The binder covered a patch of strands and loops on the endolytic peptidoglycan transglycosylase RlpA from Burkholderiales. The strands offered leucine, alanine, proline and glutamine side chains, and the adjoining loops added more small nonpolar residues, several arginines and stretches of accessible backbone.

Target sequence: MHRLVGSFLLLVLAGCASRAPVPAAATGRDGPPPGPPPAPHTLRDATPRVEPIRPGGPNKPYEVAGVRYVPLLEDLPYEEQGLASWYGRKYHGQPTSLGEPYDMYAMTAAHPRWPLPSYARVRNPANGREVIVRVNDRGPFAAGRVIDLSYAAALKLDLLRGVAPVLIQRLTTESIRQGTWPFSAAPPERVTARASSPPAD

Starting sequence of the 81-residue minibinder: SMEEKLKKYAKDISKAMNVLLEDVNAQLEEMAEDPDEEKMELKQQYLKQFKSFLKLYVEKYPEAAEIAEAALKEFIEKLFQ

Two binder helices met this surface. On the first, V19 and L20 lay against target L83, D23 and Q27 hydrogen-bonded to the target backbone, and E30 paired with target R29. The second ran from target R161 past A164 and P165 to Q81. All structures and effects described here were computed, with each design judged at its predicted interface, and none was measured. Each mutant was made from the best design so far and compared with it.

The Q45M swap, on the second helix, gave a better predicted binder. Glutamine had rested against target R161, and methionine kept the same partner. An arginine has a run of methylene groups beneath its charged tip, and a flexible nonpolar side chain may have suited that stalk in this design, although no new contact appeared to confirm it. The swap was carried forward.

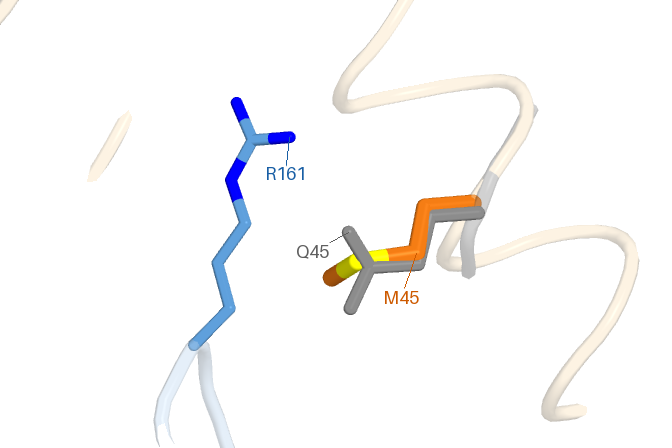
Q45M beside target R161, with the old side chain in gray, the new one in orange and the target in blue. The close-ups each come from a single predicted structure, whose polar contacts are dashed; the text follows the consensus of the predictions, so the two can differ.

With Y46M, one position along, predicted affinity decreased. The tyrosine had only grazed target R161, G162 and V163, and methionine retained just a faint contact with V163. Such light contacts explained little, but the ring may have filled space beside the loop or braced the binder's own helices. Tyrosine stayed.

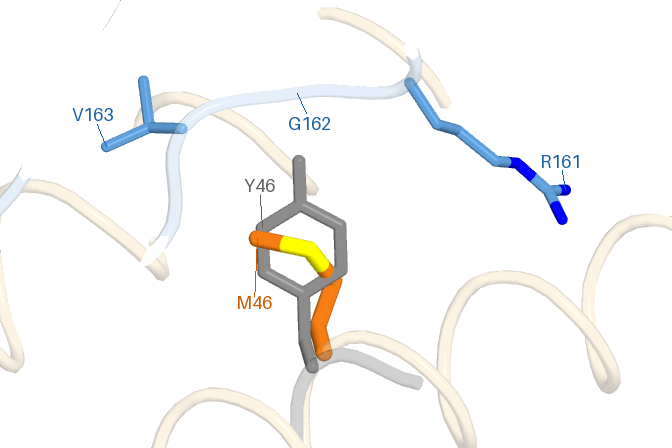
Y46M with target R161, G162 and V163.

A26T, on the first helix, left predicted affinity about where it was. Neither alanine nor threonine made a lasting contact with the target, so the added hydroxyl and methyl groups had no evident partner. Elsewhere, binder S52 lost contact with target A126 at no apparent cost. The swap was not kept.

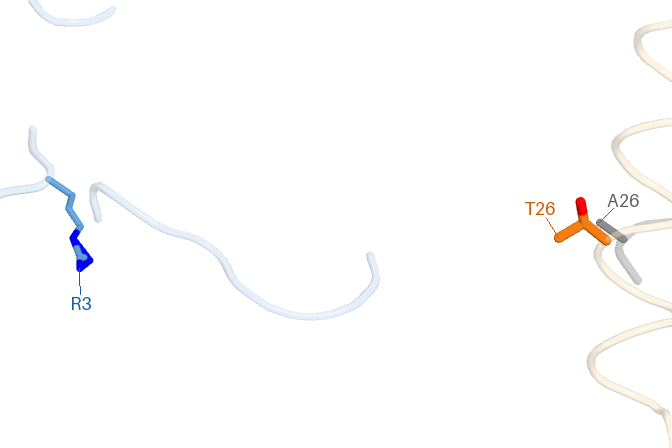
A26T shown with target R3.

The F53R mutant was predicted to bind far more weakly. On the second helix, phenylalanine had leaned on target P165 and shared a backbone hydrogen bond with target Q81. With arginine, the binder could no longer be placed reliably on the target, so its new contacts were unknown. Aromatic rings sit well against proline, and putting a charge in this largely nonpolar spot probably carried a heavy cost in lost hydration. Phenylalanine was retained.

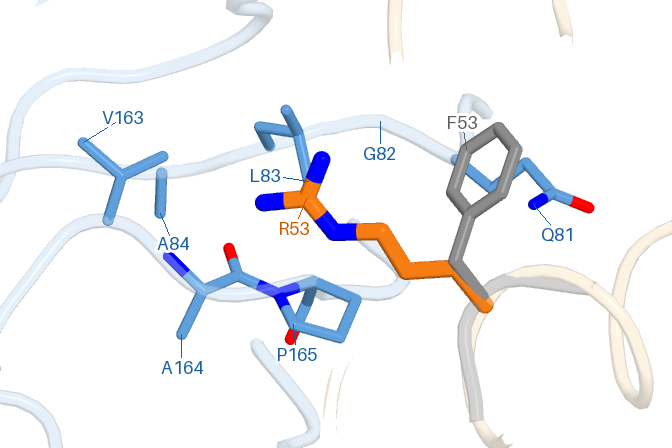
F53R laid onto the earlier design's pose, among target residues including Q81, L83 and P165.

Q27A produced a poorer predicted binder. The glutamine had reached from the first helix to hydrogen-bond with the backbone of target R161, whereas alanine made no persistent contact. A methyl group has neither the length nor the polar atoms for that bond, whose loss was the likely cause. The mutant was set aside.

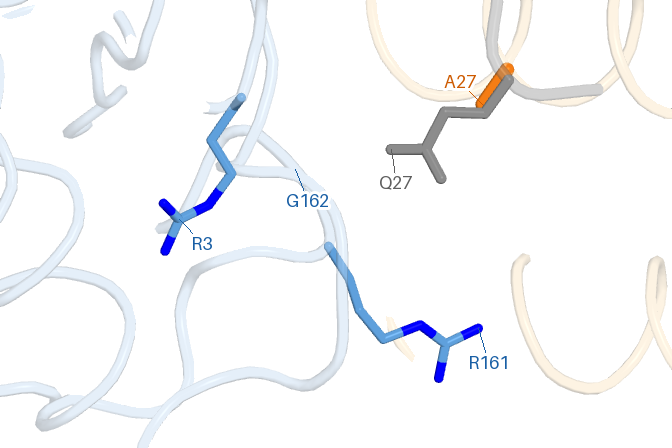
Q27A with target R3, R161 and G162.

Predicted affinity increased with K15N, on the first helix. Both lysine and asparagine touched target A143, and the differences lay elsewhere. Binder V19 gained a contact with target R145, while binder S52 parted from target P125 and A126 and binder Y57 lost a backbone hydrogen bond with target Q81. Removing a positive charge may have let the helix settle closer to the loop bearing R145. K15N joined Q45M in the best design so far.

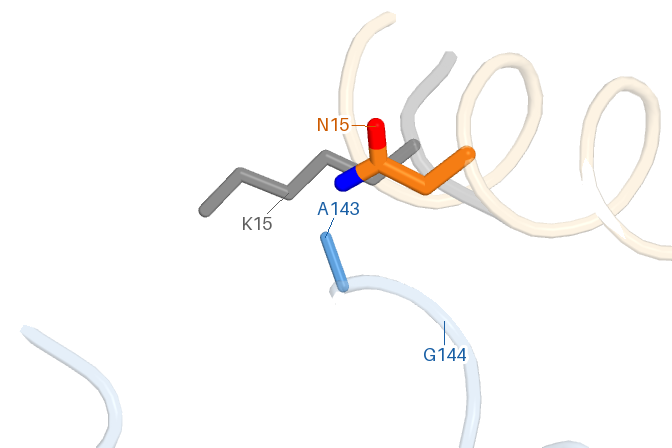
K15N next to target A143 and G144.

The L56A mutant was expected to be a weaker binder. Leucine, on the second helix, had lain against target L167. Alanine gave up that contact and made a backbone hydrogen bond with target Q81 as the binder moved on the surface. Binder S52 and Y57 regained their links to target A126 and Q81, respectively, but the salt bridge from binder E30 to target R29 broke. The leucine's bulk apparently helped to seat the whole binder, and it was left in place.

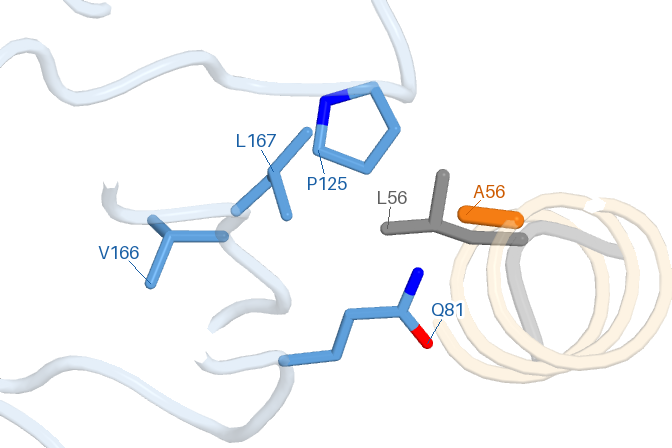
L56A among target Q81, P125, V166 and L167.

M45F made no appreciable difference to predicted affinity. Phenylalanine lay against target R161, as methionine had, suggesting that the arginine accepted a flat ring about as readily as a flexible chain. Methionine remained.

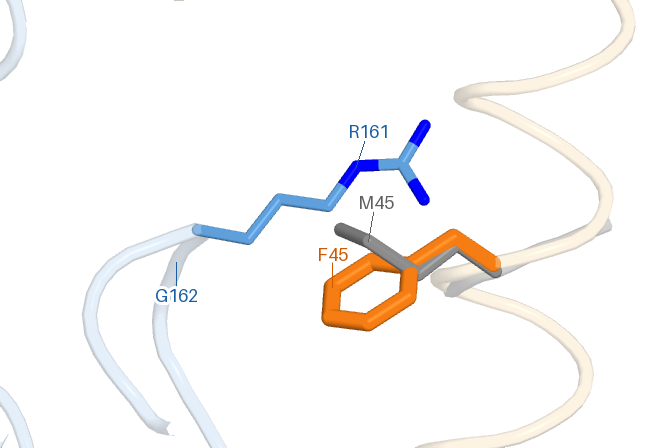
M45F beside target R161 and G162.

Q49M, on the second helix, made a far poorer predicted binder. Methionine still met target A164 and P165, the glutamine's partners, but the binder changed position and its first helix suffered. Binder A16 left target L83, binder L20 left target V163, and binder E30 lost its salt bridge to target R29. The local contacts did not explain so large an effect, though the shape or polarity of the amide may have helped both helices lie down together. Glutamine was kept.

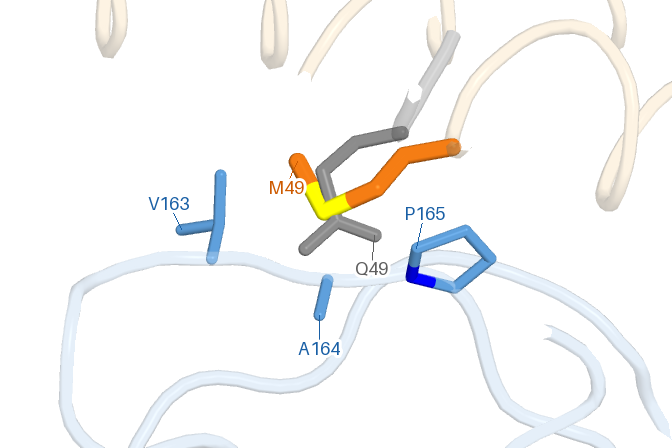
Q49M with target V163, A164 and P165.

The K60Y mutant was predicted to bind about as tightly as the best design so far. Lysine, on the second helix, had touched target Q81. Tyrosine kept that contact, hydrogen-bonded to target E79 and spread over target L167, P187 and P188, with some repositioning of the binder. The wider footprint brought no net benefit, perhaps because the movement offset it, and the swap was not adopted.

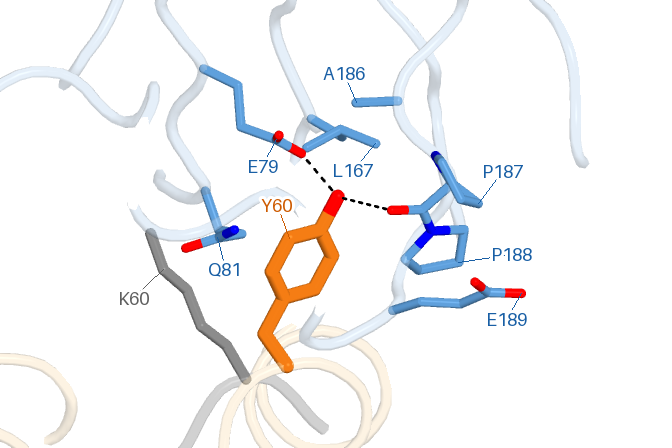
K60Y among target residues including E79, Q81, L167, P187 and P188.

After K8T, predicted affinity was essentially unchanged. This lysine on the first helix had no regular partner on the target, and threonine only brushed target R194. The position seemed to lie outside the working interface, and it remained lysine.

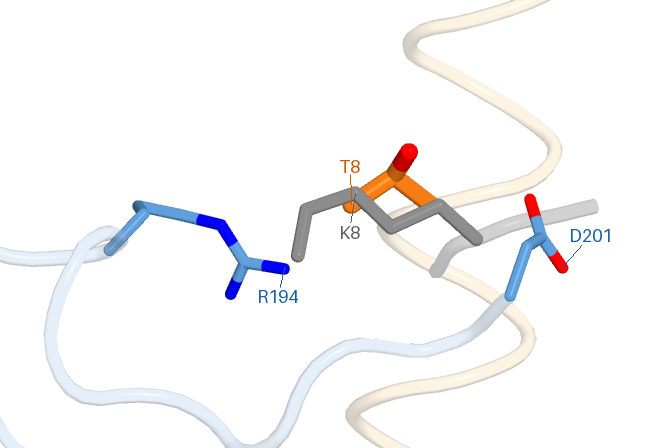
K8T shown with target R194 and D201.

A26E gave neither a better nor a poorer predicted binder. Where alanine had stood clear of the target, glutamate made a glancing contact with target V5 and formed no salt bridge. Together with the threonine mutant, this suggested a tolerant position that added little to recognition. Alanine stayed.

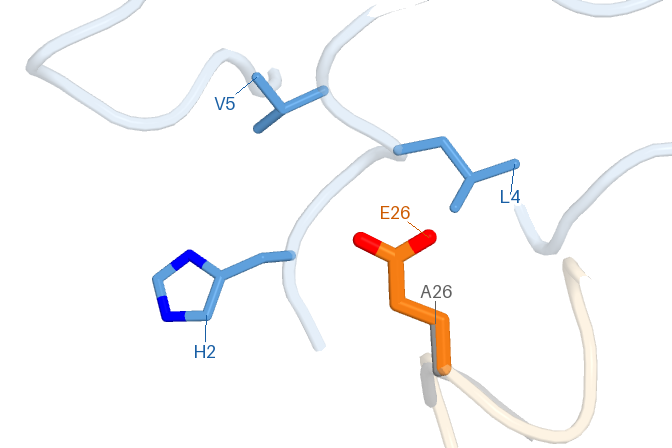
A26E with target H2, L4 and V5.

Predicted affinity decreased with V19L, on the first helix. Valine had fitted against target L83 and R145, and leucine reached target G144 as well. On the other helix, binder K48 gained a contact with target A126, and binder S52 with target P125 and A126. These additions did not account for the decline. Possibly the compact valine matched the space better than the longer leucine, and it was retained.

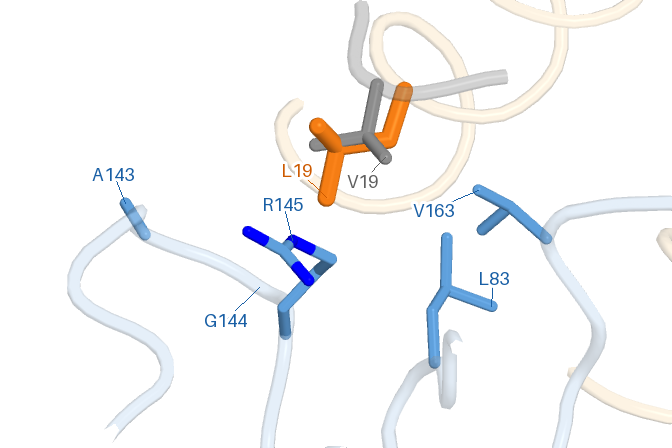
V19L among target L83, A143, G144, R145 and V163.

The M45E mutant was predicted to bind more weakly. Methionine had rested on target R161, but glutamate, despite its complementary charge, held no consistent contact with the target, and the binder slid to a different position. The carboxylate may have preferred water to the arginine's hydrocarbon stalk. The swap was dropped.

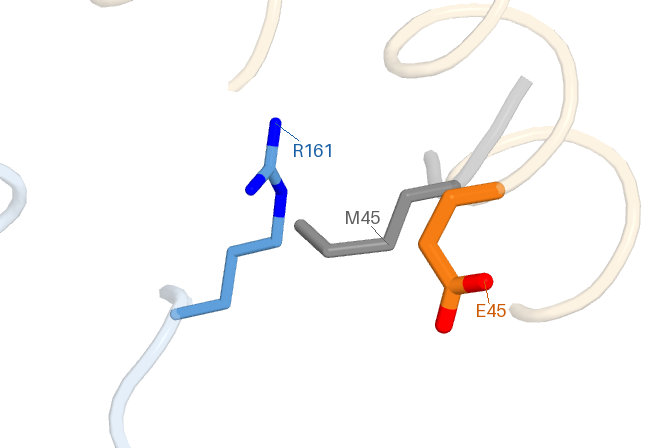
M45E shown with target R161.

S52I, on the second helix, was expected to make a stronger binder. Serine had only skimmed target P125, A126 and P165, whereas isoleucine nestled against them, and neighbouring binder F53 gained a contact with target L83. The proline rings and the alanine methyl formed a nonpolar patch, which a branched hydrocarbon probably covered better than a small hydroxyl-bearing side chain could. The swap was carried forward with K15N and Q45M.

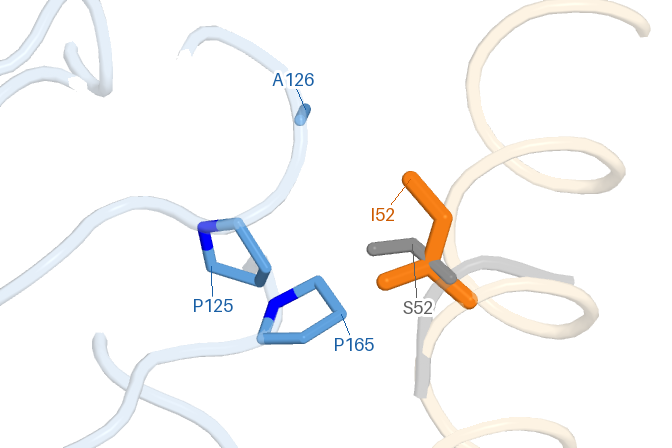
S52I with target P125, A126 and P165.

Predicted affinity held roughly steady with N15L. Leucine touched target A143 just as asparagine had. Since a polar and a nonpolar residue served about equally, the earlier gain at this position more likely came from removing lysine than from anything particular to the amide. Asparagine was kept.

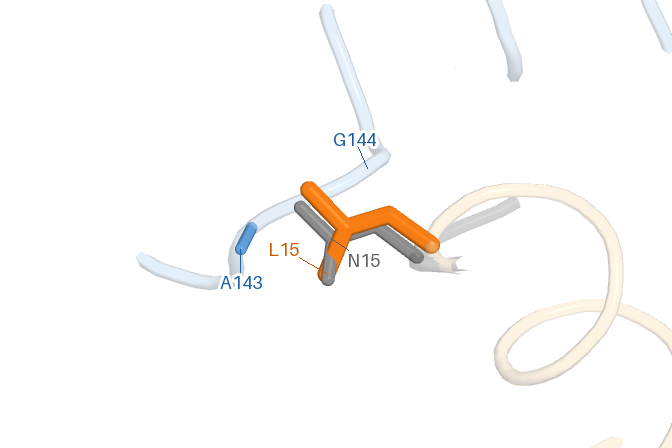
N15L next to target A143 and G144.

The M45Q mutant, which restored the starting residue, was predicted to bind about as well as the best design so far. Both side chains lay against target R161. Methionine's earlier advantage was therefore not evident once K15N/S52I was present, and the contacts did not show why. Its benefit may have been modest or dependent on the rest of the interface. Methionine stayed.

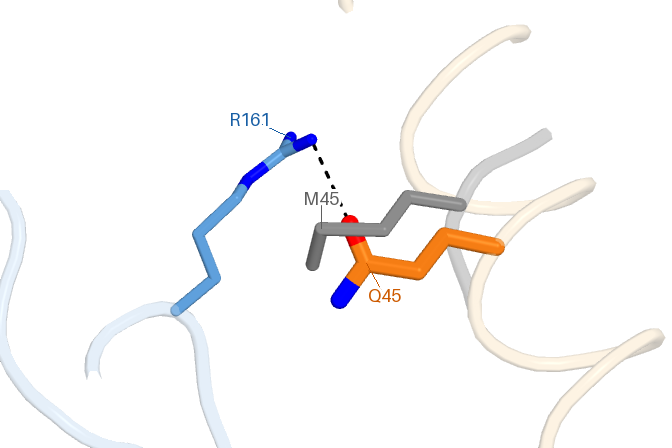
M45Q beside target R161.

The best design overall was K15N/Q45M/S52I, a far better predicted binder than the starting design, with a confidently modelled interface.

Its sequence: SMEEKLKKYAKDISNAMNVLLEDVNAQLEEMAEDPDEEKMELKQMYLKQFKIFLKLYVEKYPEAAEIAEAALKEFIEKLFQ

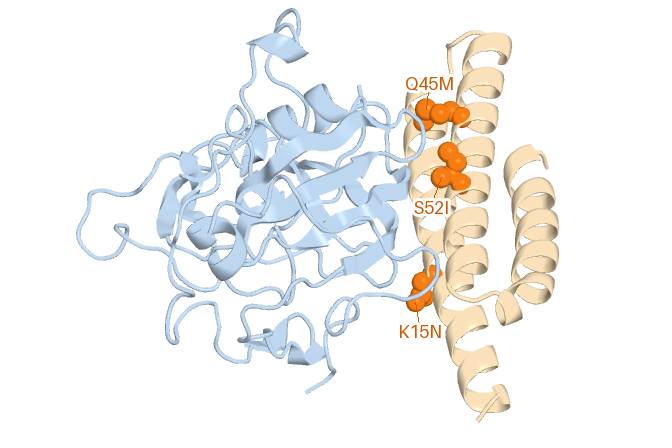
The whole final complex, with the target in pale blue, the binder in pale orange and the side chains of K15N/Q45M/S52I as orange spheres.

On this target, the predictions favored a closely fitted nonpolar core with polar contacts alongside it. On the binder's first helix, A16, V19 and L20 covered target L83, with valine preferred to leucine at position 19. On the second, the preferred side chains were a branched hydrocarbon at 52 for target P125, A126 and P165, phenylalanine at 53, and leucine at 56 to reach target L167. Glutamine was favored at binder position 27, where it bonded to the backbone of target R161, and at 49, over target A164 and P165. Tyrosine was favored at 46 despite its light contact. The hydrogen bond from binder D23 to the backbone of target V163 and the salt bridge from binder E30 to target R29 completed the interface, though neither residue was swapped, nor were binder A16 and L20.

Near the target's arginines, the predictions favored uncharged side chains and allowed some choice: asparagine or leucine at binder position 15, and methionine, phenylalanine or, in the final background, glutamine at 45. The swaps at binder positions 8, 26 and 60 offered nothing, even when they added contacts. The things to avoid were lysine at 15, glutamate at 45, trimming 27 or 56 to alanine, leucine at 19, methionine at 46 and, above all, arginine at 53 or methionine at 49.